Client: A tryptophan sits on a strand in the site I want to bind, on a KTSC domain-containing protein from Hyphomicrobiales.

The target is: MSIPDRELETSPLGGAITRDGQTVTVHIYRFAYTEDEWTLEVVGIDRSHIVWDETFESDLDAYEAFERAVAKDGIRSLTEDAPAGH

My starting minibinder, of 86 residues, is: NKKERLVRVIQDELDGYILRAIPFPPDSPNKGKYRFVLLRVEDGKVRQLGEWLSSEDVEEIIKNNSGEIVDKLKELYRRVIAKINQ

Co-folded model of the target and the binder:
């Protein structure tokens, strides 16, 4: 295989997060040993993987984007068949 | 930017390998197309083995290479493409 392996680093700001009686898993990650921006991903209880199409300068910025989405549209908008552009 | 852009990742898993199809944003010139990411999960860590910006790039890797990782990629690609076309 000619493709180099690259380890991912995960932020401790992610994890299982409960809002309004619903629990999702928040992943905040980037390539390890880099200064890359962070990717924000949410895994719903239905195992859907929802990813923001922007990256964030800090892991805190990514976490705050998760909180803004929950505040705006509720946690269920992130966990129930949330197709792109919903 | 006031509008959050979320994409639903289409993926499948085989023997600790995960292939992800990540749609480009709906307002981009690549709308309706996917980029692909191959991951390996080992000992609670995730490693990115490759990223391809098109189906054609993945197909070229599969055509021109051999080995265990490529065999997993080929089967995973078949499954993910089937999910995309469902």
């Amino acid at each position: 295989m000619s493709i180099p392996d690259r380890e991912l680093e995960t932020s401790p700001l992610g994890g299982a997060i409960t809002r309004d009686g619903q629990t999702v898993t928040v992943h905040i990650y980037r390539f390890a040993y880099t200064e890359d921006e962070w990717t924000l991903e949410v895994v719903g209880i239905d195992r859907s993987h929802i990813v923001w199409d922007e990256t964030f300068e800090s892991d805190l910025d990514a976490y705050e984007a998760f909180e803004r989405a929950v505040a705006k549209d509720g946690i269920r908008s992130l966990t129930e068949d949330a197709p792109a552009g919903h | 930017n006031k509008k959050e852009r979320l994409v639903r990742v289409i993926q499948d898993e085989l023997d600790g390998y995960i292939l992800r199809a990540i749609p480009f944003p709906p307002d981009s010139p690549n709308k309706g197309k996917y980029r692909f990411v191959l991951l390996r999960v080992e000992d609670g860590k995730v490693r990115q083995l490759g990223e391809w910006l098109s189906s054609e790039d993945v197909e070229e890797i599969i055509k021109n290479n051999s080995g265990e990782i490529v065999d997993k990629l080929k089967e995973l690609y078949r499954r993910v493409i089937a999910k995309i076309n469902q």

Consultant: That is target Trp52. Binder residues 5 to 9 pair backbone to backbone with that stretch, while binder residues 46 and 48 pair with target Leu8 and Arg6. All structures and binding outcomes here are computed, not measured.

Client: After changing binder Gln11 to Glu, does binding go down?

Consultant: Yes, it is predicted to. Gln11, on strand 2, rests against target His49, and the mutant has no reliable pose. An added negative charge may suit this acidic target poorly.

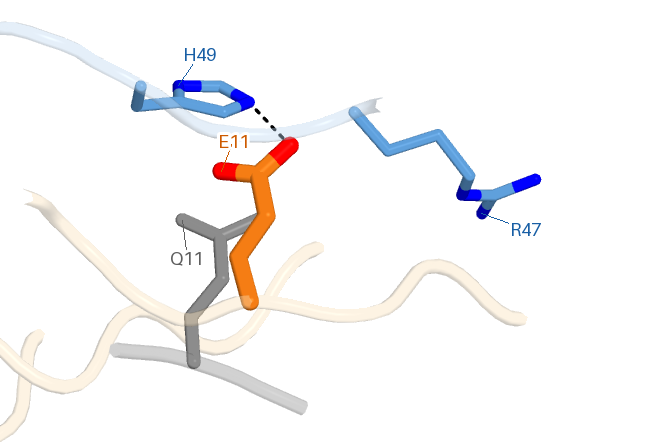
Gln11 to Glu near target Arg47 and His49, with the old side chain gray, the new one orange and target residues blue. Throughout, dashed lines are the polar contacts of just the one model drawn; the description keeps to bonds found in a majority of the models.

Client: How does Arg20 to Ile affect affinity?

Consultant: It is expected to lower it. From strand 3, Arg20 forms a salt bridge with target Glu41 and a hydrogen bond with target His49. Isoleucine's side chain can make neither, which probably explains why the docking becomes uncertain.

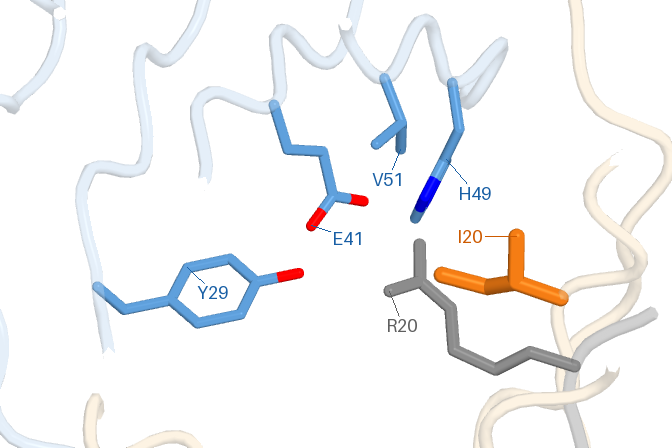
Arg20 to Ile, with target Tyr29, Glu41, His49 and Val51.

Client: How would Lys3 to Gly alter the interaction?

Consultant: Hardly at all, by prediction. This loop lysine has no lasting contact, and glycine only grazes target Glu54. Small gains and losses elsewhere may cancel, and the start remains the running best.

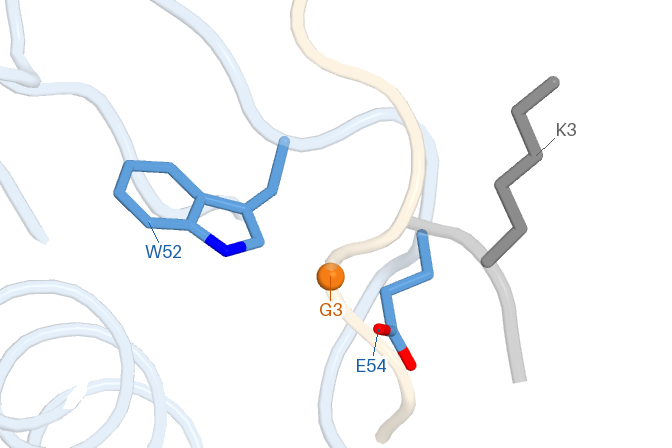
Lys3 to Gly near target Trp52 and Glu54, with the old binder laid onto the new pose.

Client: Is the Gln48 to Pro mutant worth pursuing?

Consultant: No, its modelled binding is worse. Gln48, on strand 5, pairs with the backbone of target Arg6 and leans on target Phe31. Proline lacks an amide hydrogen and likely disrupts that pairing, and no convincing complex emerges.

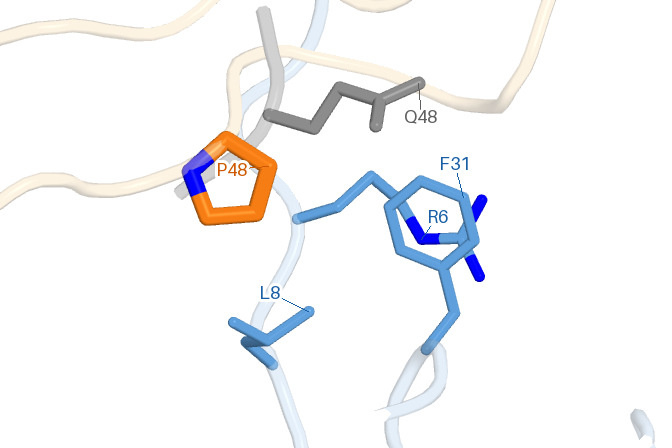
Gln48 to Pro, with target Arg6, Leu8 and Phe31.

Client: Does Leu6 to Pro tend to improve or spoil binding?

Consultant: It improves predicted binding and becomes the running best. Both residues, on strand 1, lie against target Ile50 and Trp52. Binder Glu4 gains a backbone hydrogen bond to target Glu54, though their like charges draw close, and binder Val7 loses its packing on target Val51. Unlike position 48, this one makes no backbone pair with the target, so proline may stiffen the segment without breaking one.

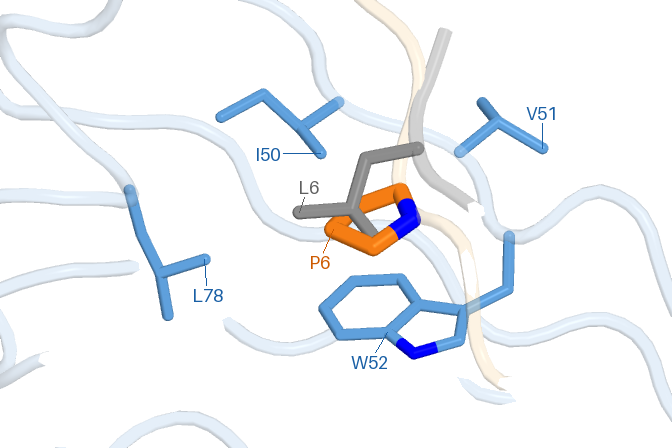
Leu6 to Pro, with target Ile50, Val51 and Trp52.

Client: Is binding lower or higher after Asn30 to Lys?

Consultant: Lower, as computed. Neither residue at this loop position keeps hold of the target, so the contacts don't explain it.

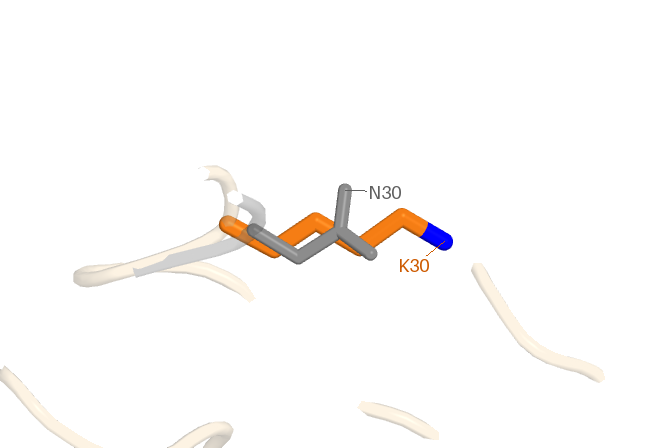
Asn30 to Lys, with no target residue close enough to draw.

Client: After Glu4 to Phe, does binding drop?

Consultant: Yes, a drop is predicted. In the running best, this loop glutamate makes a salt bridge with target Arg68 besides its bond to target Glu54. Phenylalanine cannot pair with that charge, perhaps why the mutant has no dependable placement.

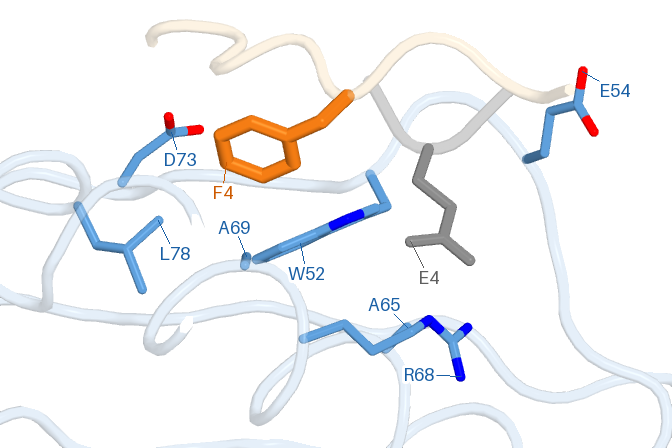
Glu4 to Phe, with target Trp52, Glu54 and Arg68.

Client: What does Arg5 to Leu do to affinity?

Consultant: It lowers the expected affinity sharply. Arg5, in the same loop, holds target Asp53 by both backbone pairing and a salt bridge. Leucine leaves the pose unresolved, suggesting that the charge helps anchor this segment.

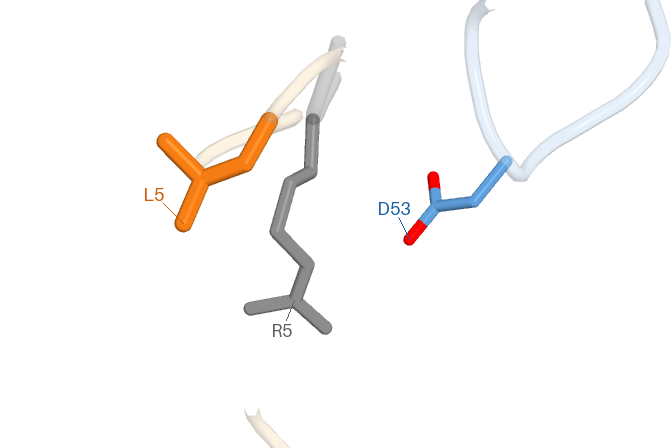
Arg5 to Leu beside target Asp53.

Client: How would Val70 to Leu affect the interaction?

Consultant: It would stay about level in the predictions, so valine is kept. Either side chain on helix 2 touches target Met1, and the extra carbon seems to add little.

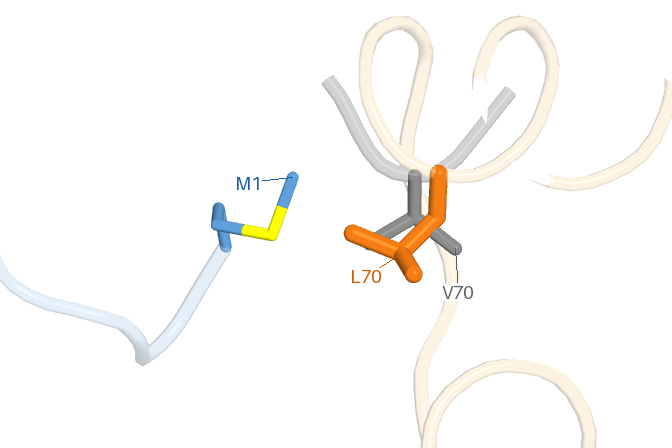
Val70 to Leu beside target Met1.

Client: Is Val9 to Met worth taking further?

Consultant: No, it is predicted to bind worse. Val9, just past strand 1, nestles against target His49 and Val51. Methionine keeps the backbone bond and packing with His49 but trades Val51 for target Glu41, while binder Arg20 loses its hydrogen bond to His49. The longer chain may crowd this cluster.

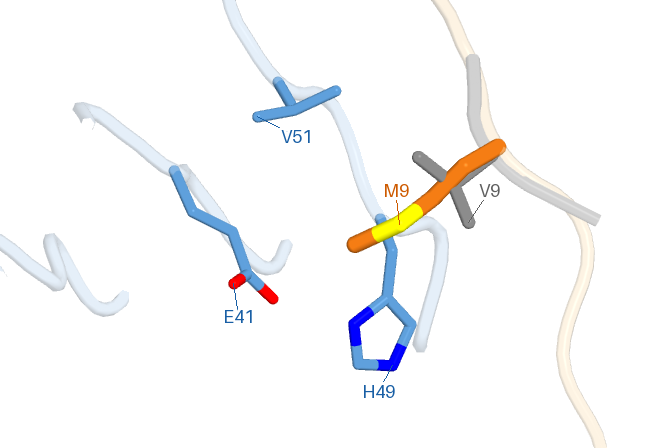
Val9 to Met, with target Glu41, His49 and Val51.

Client: Does Glu4 to Met help or harm binding?

Consultant: It harms modelled binding badly. The links to target Glu54 and Arg68 give way to an uncertain pose. A flexible, neutral chain apparently cannot stand in for the carboxylate.

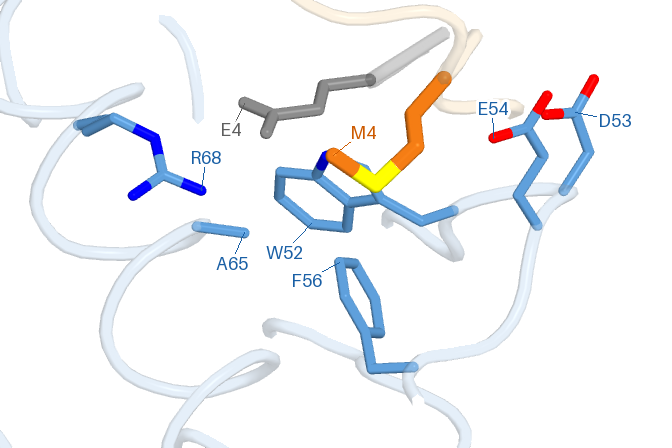
Glu4 to Met, with target Trp52, Glu54 and Arg68.

Client: With Ile69 to Glu, is binding lower or higher?

Consultant: Higher, by prediction, so it joins Pro6 in the running best. Ile69, on helix 2, has no stable contact, and glutamate merely brushes target Met1. The benefit may be indirect: binder Arg8 gains a salt bridge with target Asp81 and a bond to target Glu80's backbone, and binder Arg35 pairs with target Asp53. Binder Glu4 also escapes target Glu54's like charge, although Pro6 slips off target Ile50.

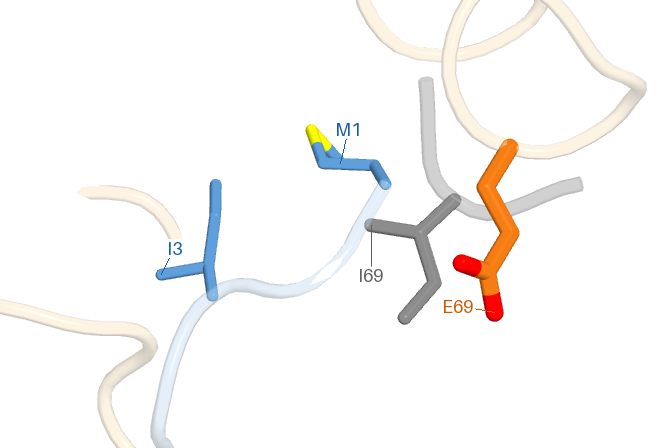
Ile69 to Glu, with target Met1 and Ile3.

Client: Does binding fall after Val7 to Asn?

Consultant: Yes, computed binding falls. This strand 1 position keeps its backbone pairing with target Val51, and asparagine even adds hydrogen bonds to that backbone and to target Asp53. The contacts don't account for the loss, though valine's greater preference for strands might.

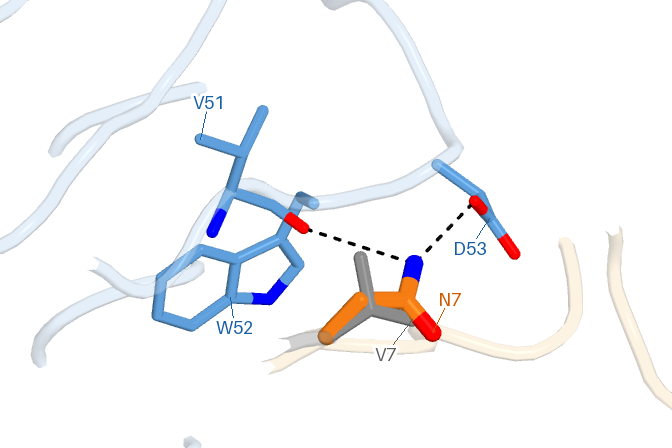
Val7 to Asn, with target Val51, Trp52 and Asp53.

Client: How does Glu4 to Tyr affect affinity?

Consultant: It greatly lowers predicted affinity. Tyrosine lies against target Trp52 but gives up the bonds to target Arg68 and Glu54, and binder Arg5 and Arg8 lose contacts too. Phenylalanine, methionine and tyrosine all remove the negative charge, which points to the salt bridge as what matters.

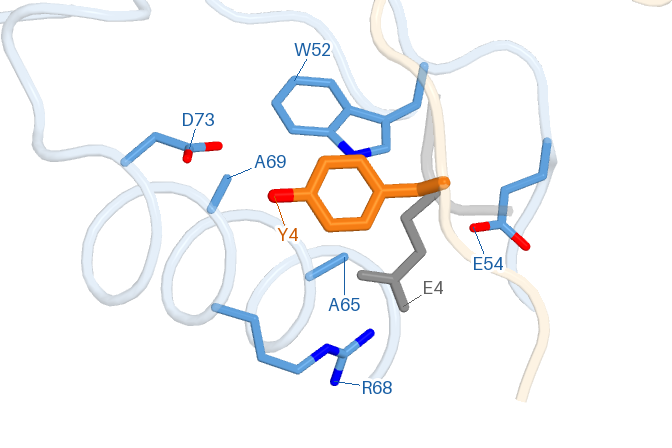
Glu4 to Tyr, with target Trp52, Glu54 and Arg68.

Client: What would Leu39 to Tyr do to the interaction?

Consultant: It would strengthen it greatly, as modelled, and this mutant becomes the running best. Leu39, on strand 4, makes no sustained contact, whereas tyrosine reaches target Leu8, which binder Val46 also touches. Covering that hydrophobic side chain plausibly outweighs losing the recently gained bonds of binder Arg8 and Arg35.

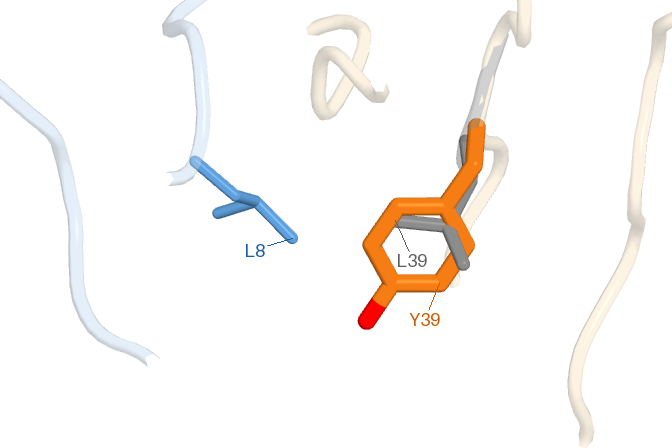
Leu39 to Tyr beside target Leu8.

Client: Is binder Arg47 to Glu worth pursuing?

Consultant: Not for binding, which is predicted to be about the same, so arginine stays. Its salt bridge from strand 5 to target Asp5 becomes a meeting of like charges, while packing against target Arg6 and Glu7 persists. That bridge seems to contribute little.

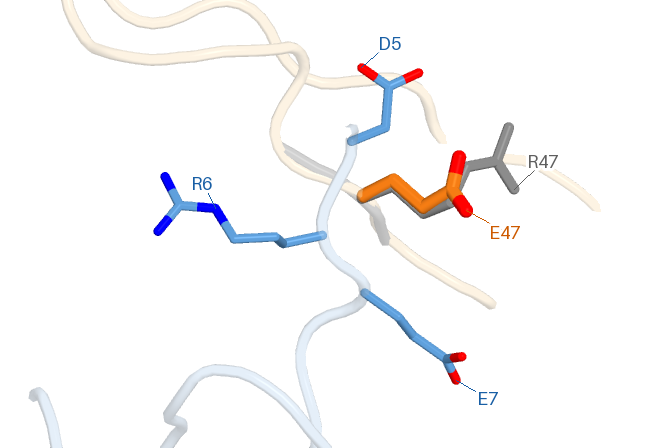
Binder Arg47 to Glu, with target Asp5, Arg6 and Glu7.

Client: Does Val9 to Leu tend to improve or spoil binding?

Consultant: It spoils predicted binding severely. Leucine retains valine's contacts with target His49 and Val51, while at target Asp53 binder Arg5 loses packing and binder Arg35 gains a salt bridge. That hardly explains so large a loss, but together with methionine it suggests that a compact side chain fits best.

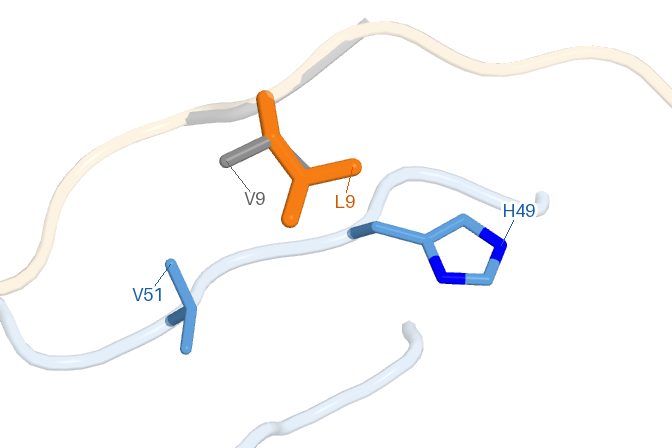
Val9 to Leu, with target His49 and Val51.

Client: Which design is best overall?

Consultant: The one carrying Leu6 to Pro, Ile69 to Glu and Leu39 to Tyr. It is predicted to bind far better than the start, with a confidently modelled interface.

Its sequence is: NKKERPVRVIQDELDGYILRAIPFPPDSPNKGKYRFVLYRVEDGKVRQLGEWLSSEDVEEIIKNNSGEEVDKLKELYRRVIAKINQ

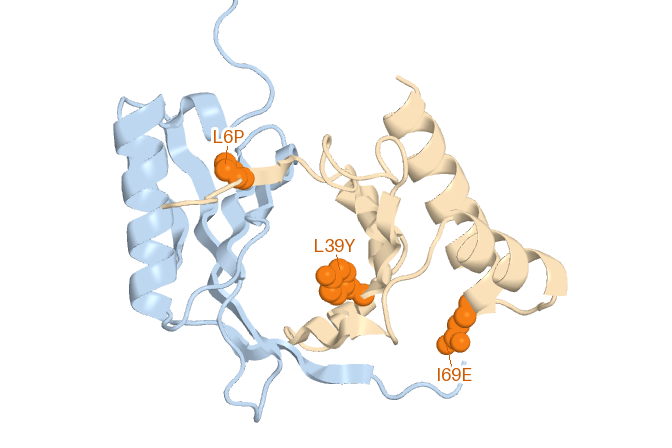
The final complex, with the target pale blue, the binder pale orange and side chains that differ from the start as orange spheres.

Client: So what does this target want from a binder?

Consultant: The predictions favor backbone pairing along two stretches: binder Arg5, Val7 and Val9 with target Asp53, Val51 and His49, and binder Val46 and Gln48 with target Leu8 and Arg6. Around these they favor complementary charges, with binder Glu4 facing target Arg68, Arg5 facing Asp53 and Arg20 facing Glu41. They also prefer proline at binder position 6 against target Trp52, valines at 7 and 9, glutamate at the peripheral position 69 and, for the largest gain, tyrosine at 39 over target Leu8.

They argue against stripping the charge from binder positions 4, 5 or 20, making 11 acidic, enlarging 9, or placing asparagine at 7, lysine at 30 or proline at 48.